# A minibinder against a Flavobacterium response regulator

## The starting design

The starting design is a 63-residue helical minibinder, and its target is a response regulator transcription factor from Flavobacterium, possibly a single domain of it.

Target sequence: MNLNILIVDDHPMTVDSYVNLLSDDQFQENTPNFIKSYNCEDAHNKIILNLKQNINIDVALLDINLPPYKQLNINDGIDLAFLLKEKFTKCKIVLLTMRSEPLTVDKIIKGIRPEGFISKNDINFESFPVICKNIIDGEIFRSSTIVESQRELFKKNINWDHHDNQILILISQGVKTVNLTDYIPLSMSAIEKRKANIKDQLLRGKGSDKDLIEKAKTLGLL

Starting design: RRAVFRYVMRNPAARRAVERYVAENPEIQRRYPGGPIMFLAYYFQYGEEDRYYDEILEILRRL

Every structure and outcome here is a computational prediction, not a lab measurement.

Binder helix 4 supplies much of the interface. Its Pro36, Ile37 and Leu40 gather around target Phe125, a loop residue, while its Met38 lies against target Thr14, Tyr18 and Lys120. Further along, binder Ala41 and Gln45 meet target Met13, and binder Tyr42 hydrogen-bonds to target His11.

On binder helix 1, Phe5 and Met9 cover the target helix around Ser17. On binder helix 2, Arg15 and Glu19 also reach target Phe125. In a binder loop, Pro33 touches target Met98, and the Gly34 backbone hydrogen-bonds to target Asn121.

Each round edits the parent, meaning the best design so far.

## Helix 4 and the neighbouring helix 1

Round 1 makes I37L, and computed binding is flat against the parent. Binder Ile37 contacts target Leu21, Ile123, Asn124 and Phe125. Leucine keeps Leu21 and Phe125 and trades the other two for target Ser17, while nearby binder residues lose contacts with target Asn124 and Thr14. A similarly sized hydrophobic side chain seems to do the essential job, but brings no gain, so Ile37 stays.

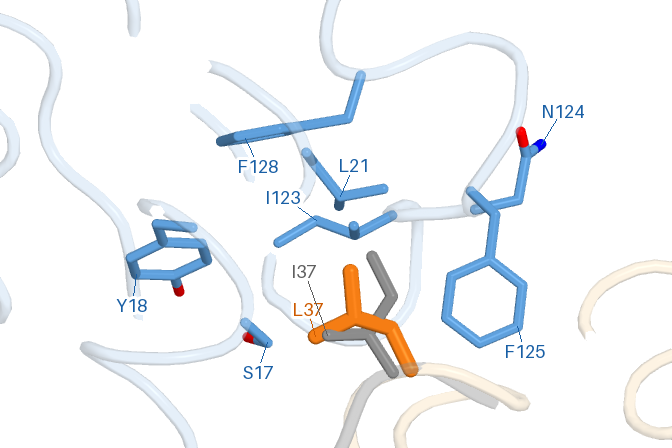
Binder edit I37L, with the old side chain in gray, the new one in orange, and target residues including Ser17, Leu21 and Phe125 in blue. Throughout, dashed lines are the polar contacts of just the one model drawn; the text counts only contacts that most of the models share.

Round 2 makes I37M/Y46R, which the prediction places below the parent. The variant cannot be positioned reliably on the target, so its contacts are unknown. Flexible methionine may fill the Ile37 site less well, or arginine may be unwelcome where binder Tyr46 grazes target His11 and Pro12. The two effects cannot be separated, and neither edit is kept.

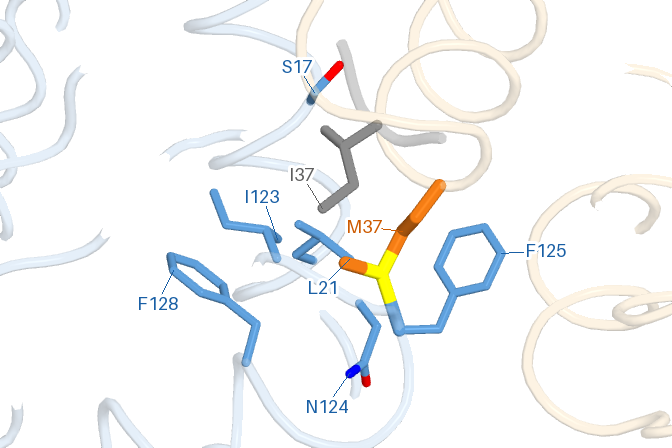
Binder edit I37M, with target Leu21, Ile123, Asn124 and Phe125 among the residues drawn.

Round 3 makes M38R, which is predicted to beat the parent on binding. Binder Met38 rests on target Thr14, Tyr18 and Lys120, whereas arginine gives up that packing and brings its positive charge near the positive Lys120. That would ordinarily be a cost, so the contacts do not explain the gain. Arg38 is carried forward.

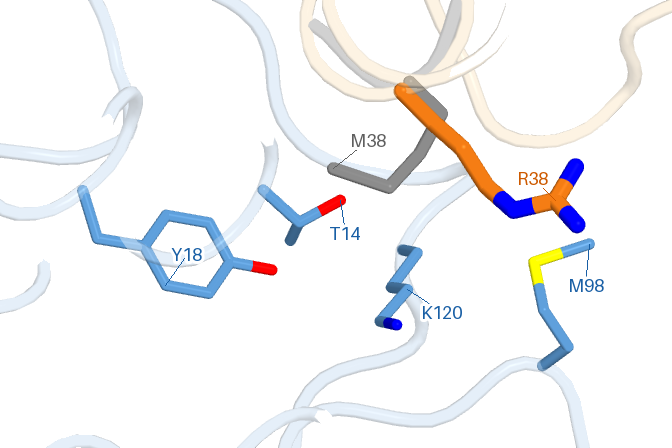
Binder edit M38R beside target Thr14, Tyr18, Met98 and Lys120.

Round 4 makes F5W/Y42Q, and the variant's modelled affinity is higher than the parent's. Binder Trp5 keeps the phenylalanine's contacts with target Met13, Asp16 and Ser17 and adds a hydrogen bond to Ser17. Tryptophan offers both a broad ring and an NH donor, which plausibly suits this partly polar surface.

Binder Gln42 touches and hydrogen-bonds to target His11, where the parent's Tyr42 now only touches it. Binder Ile37 also exchanges target Ile123 for Tyr18. Either edit or both could account for the gain, and both are carried forward.

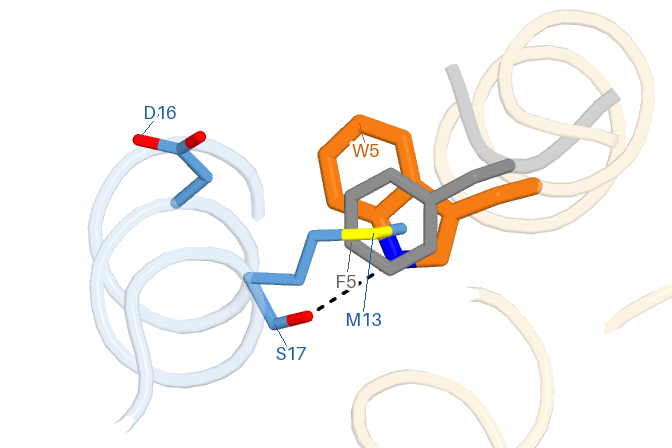
Binder edit F5W with target Met13, Asp16 and Ser17.

## The loop and the entry to helix 4

Round 5 makes P36Y, and the computed effect on binding is strongly negative. Tyrosine contacts target Asn124 and Phe125 just as binder Pro36 does, so the contacts offer no explanation. Proline often suits the start of a helix, and it may hold a local shape that a bulky aromatic residue cannot. Pro36 stays.

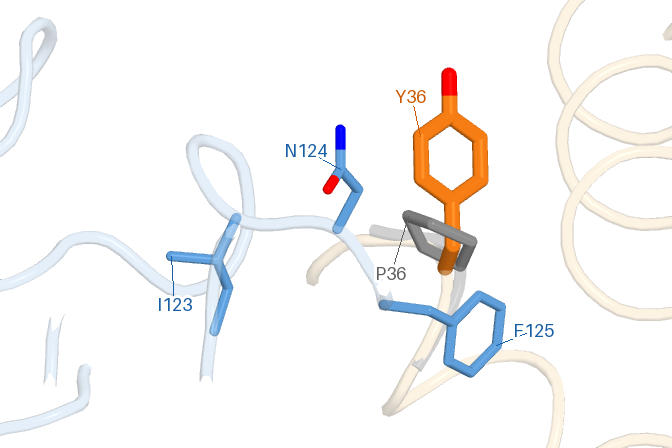
Binder edit P36Y beside target Ile123, Asn124 and Phe125.

Round 6 makes G34Q, and predicted binding falls far below the parent's. The backbone hydrogen bond from binder Gly34 to target Asn121 disappears. Glutamine instead touches target Met98 and Lys120 and hydrogen-bonds to the lysine, while binder Arg38 gains a salt bridge to target Asp9 and a hydrogen bond to target His11.

These additions do not rescue the design. The loop may need glycine's small size or backbone freedom to approach target Asn121, and Gly34 is retained.

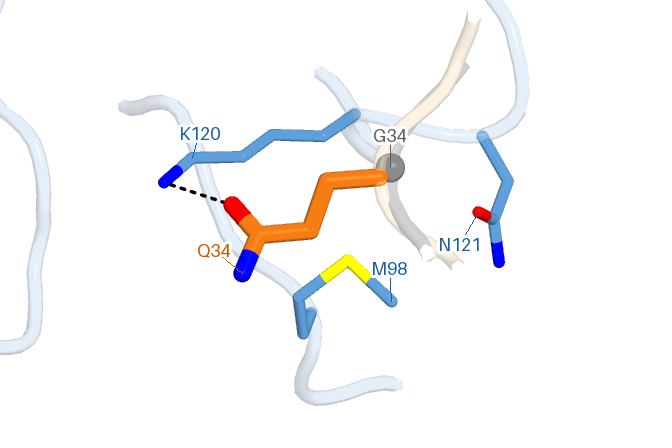
Binder edit G34Q with target Met98, Lys120 and Asn121.

## The flanks of the interface

Round 7 makes R15H/Y46F, which is expected to lose to the parent on binding. Binder Arg15 spans target Leu21 and Phe125, but the shorter histidine reaches only Phe125. Binder Tyr46 rests on target His11 in this parent, and phenylalanine only brushes it.

Binder Arg16 gains a salt bridge to target Glu126, and binder Val18 meets target Phe125. Reduced contact at either edited site may outweigh those gains, and both edits are dropped.

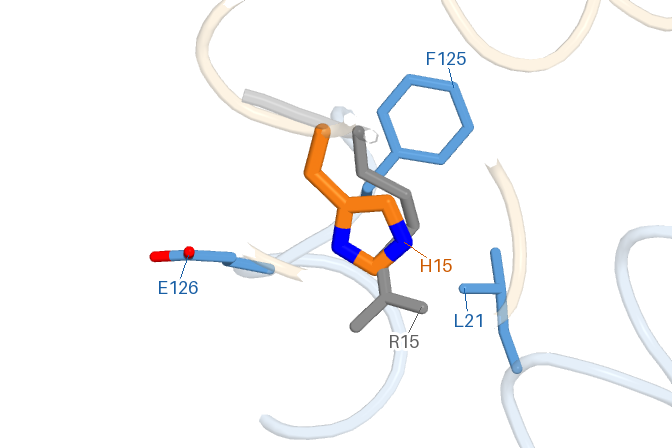
Binder edit R15H near target Leu21, Phe125 and Glu126.

Round 8 makes R38M, and modelled affinity is about the same as the parent's. Restoring methionine removes the like-charge pairing and recovers packing against target Thr14 and Lys120. Binder Ile37 regains target Ile123 and binder Gln42 hydrogen-bonds to target Thr14, but binder Arg15 loses target Leu21. Arginine's advantage in round 3 may therefore depend on the surrounding sequence. The parent keeps Arg38.

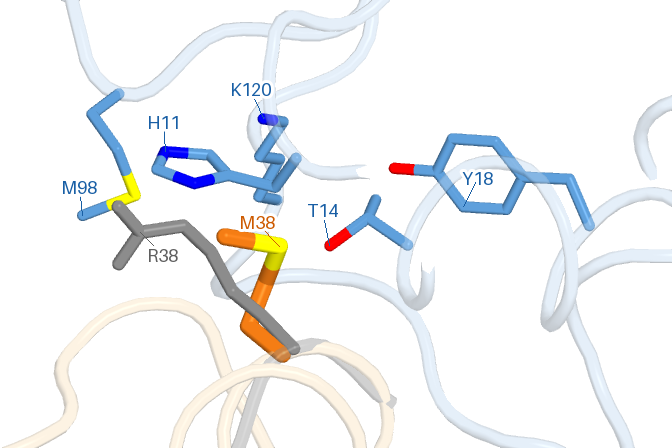
Binder edit R38M with target His11, Thr14, Tyr18, Met98 and Lys120.

Round 9 makes R10K, which computes as neutral for binding. Either side chain at binder position 10 only skims target Asn20, and elsewhere binder Ile37 picks up target Ile123. Exchanging one positive residue for another at the rim probably changes little that the target senses. Arg10 stays.

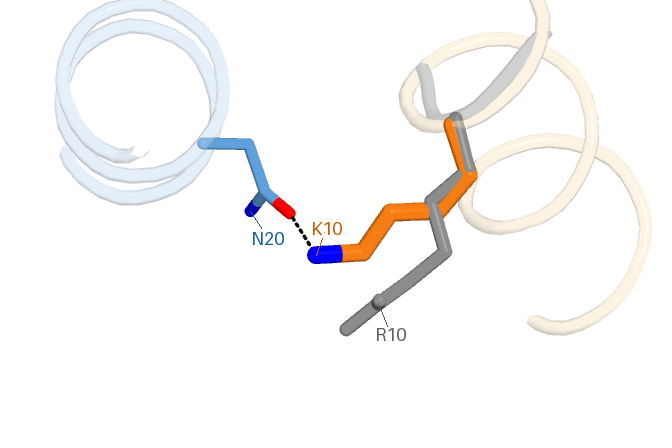
Binder edit R10K beside target Asn20.

## Around target Phe125

Round 10 makes I37L/Y46H, and the prediction puts it far below the parent. In the parent, binder Ile37 sits among target Tyr18, Leu21, Asn124, Phe125 and Phe128, and binder Tyr46 leans on target His11. The variant has no dependable bound arrangement to compare.

Because I37L alone is neutral in round 1, suspicion falls on Y46H or the combination. However, the parent has changed since then, so leucine is not cleared. Neither edit is kept.

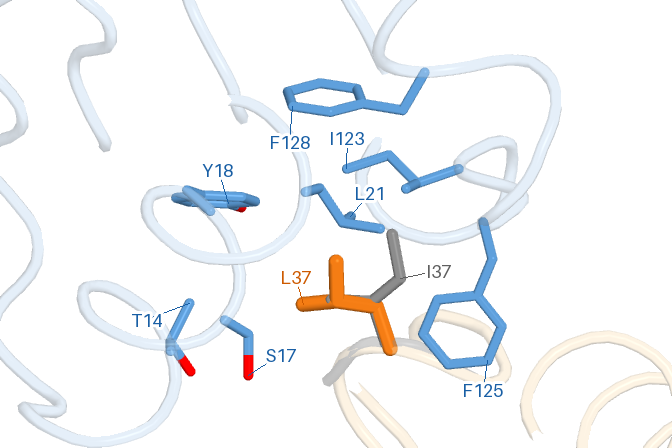
Binder edit I37L among target residues including Tyr18, Leu21, Phe125 and Phe128.

Round 11 makes L40F, which loses to the parent on predicted binding. Both side chains contact target Phe125, and binder Arg38 gains a contact with target Met98, so no missing contact explains the loss. Two aromatic rings can pair well, but the larger, stiffer side chain may fit poorly among the binder residues already surrounding Phe125. Leu40 stays.

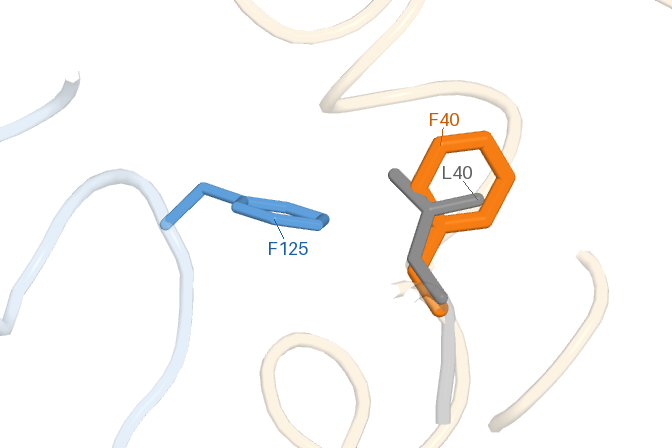
Binder edit L40F next to target Phe125.

Round 12 makes E19D, and expected affinity is higher than the parent's. In this parent, binder Glu19 touches only target Asn124. Aspartate also touches target Phe125 and hydrogen-bonds to the backbone of target Phe125 and Glu126. Being one carbon shorter, it may place its carboxylate well for the loop's backbone NH groups, enough to offset the nearby negative charge of Glu126.

Binder Arg15 gains a salt bridge to target Asp24, and binder Val18 and Arg38 meet target Phe125 and Met98, respectively. Binder Met9 loses target Leu21, and binder Gln45 loses its hydrogen bond to the target Met13 backbone. Asp19 is carried forward.

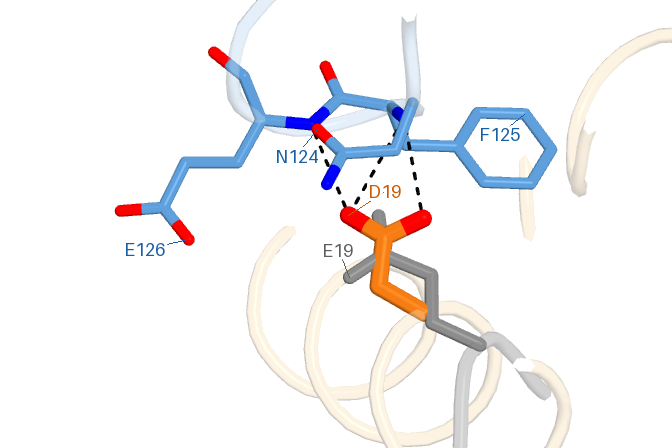
Binder edit E19D with target Asn124, Phe125 and Glu126.

Round 13 makes D19V/P33L, and the computed result is sharply negative for binding. No trustworthy placement on the target emerges. Valine's side chain cannot accept the hydrogen bonds that binder Asp19 does, and replacing binder Pro33 may loosen the loop that meets target Met98. Either could be responsible, and both edits are discarded.

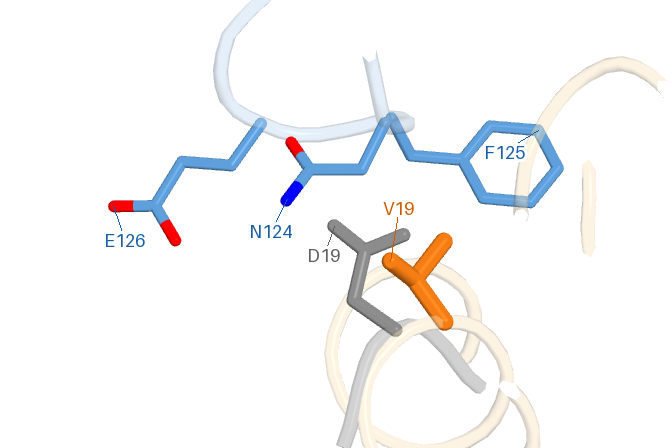
Binder edit D19V, with the variant laid onto the parent's pose beside target Asn124, Phe125 and Glu126.

## The contact faces of helices 1 and 4

Round 14 makes W5L/M9R, which ranks far below the parent in modelled binding. Binder Leu5 retains only target Met13, giving up the tryptophan's contacts with target Asp16 and Ser17. Binder Arg9 hydrogen-bonds to target Ser17 and the Met13 backbone and touches target Asp16 and Asn20, but lacks methionine's contact with target Phe125. Binder Tyr46 also loses target His11.

The new polar contacts apparently cannot replace the lost packing, although neither edit is tested alone. Trp5 and Met9 stay.

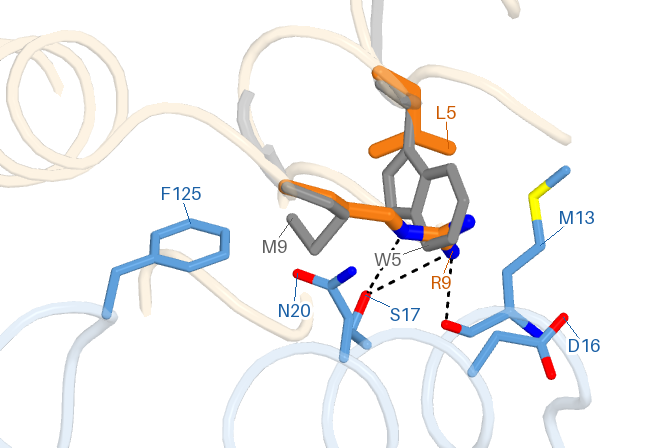
Binder edits W5L/M9R with target Met13, Asp16, Ser17, Asn20 and Phe125.

Round 15 makes L40M/Q42E, which is predicted to tie with the parent on binding. Binder Met40 preserves leucine's contact with target Phe125. Binder Glu42 loses glutamine's hydrogen bond and hardly reaches target His11, and binder Arg38 loses target Met98. Both edits may be tolerated, or their effects may cancel. The parent is unchanged.

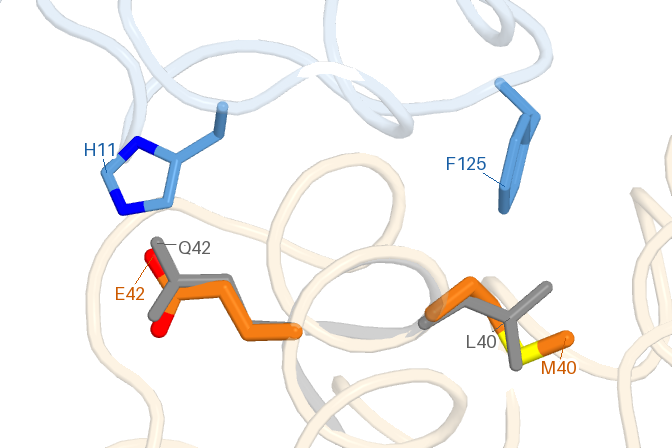
Binder edits L40M/Q42E with target His11 and Phe125.

Round 16 makes L40R, and predicted affinity is far lower than the parent's. Binder Leu40 presents a nonpolar surface to target Phe125, whereas the arginine variant yields no reliable complex. A long, charged side chain is probably costly to bury here. Together with rounds 11 and 15, this suggests a preference for a medium-sized, nonaromatic hydrophobic residue. Leu40 is retained.

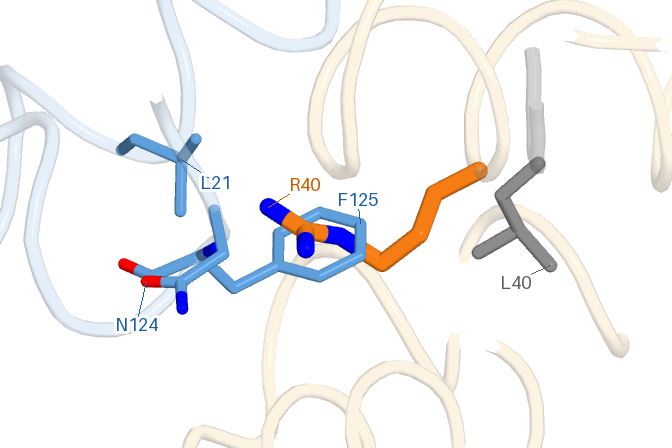
Binder edit L40R, with the variant laid onto the parent's pose near target Leu21, Asn124 and Phe125.

## The whole interface

The best design comes from round 12 and carries F5W/E19D/M38R/Y42Q. Its predicted binding is far better than the starting design's, and its interface is modelled with confidence.

Final design: RRAVWRYVMRNPAARRAVDRYVAENPEIQRRYPGGPIRFLAQYFQYGEEDRYYDEILEILRRL

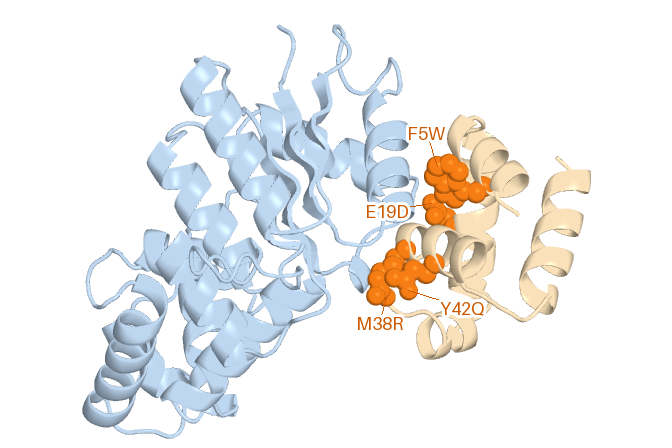
The final complex, with the target in pale blue, the binder in pale orange, and the side chains of F5W/E19D/M38R/Y42Q as orange spheres.

## What this target wants from a binder

The predictions favor a largely nonpolar enclosure for target Phe125, built from binder Met9, Val18, Pro36, Ile37 and Leu40, with the long Arg15 also reaching target Leu21 and Asp24. Position 37 suits a branched hydrophobic side chain, and position 40 suits leucine or possibly methionine. Beside them, binder position 19 favors a short aspartate that hydrogen-bonds to the target loop's backbone.

Along the target's His11 to Ser17 stretch, the predictions favor binder Trp5 and Gln42 as a pair, each combining packing with a hydrogen bond. Binder position 38 accepts arginine or methionine, with arginine ahead in only one comparison. Keeping binder Tyr46 is prudent, since every variant that replaces it fares worse, though always alongside another edit.

The predictions disfavor glutamine in place of binder Gly34, tyrosine in place of Pro36, phenylalanine or arginine at position 40, and the pairs W5L/M9R and D19V/P33L. Extra polar contacts appear to be a poor trade when they come at the expense of loop shape or hydrophobic packing.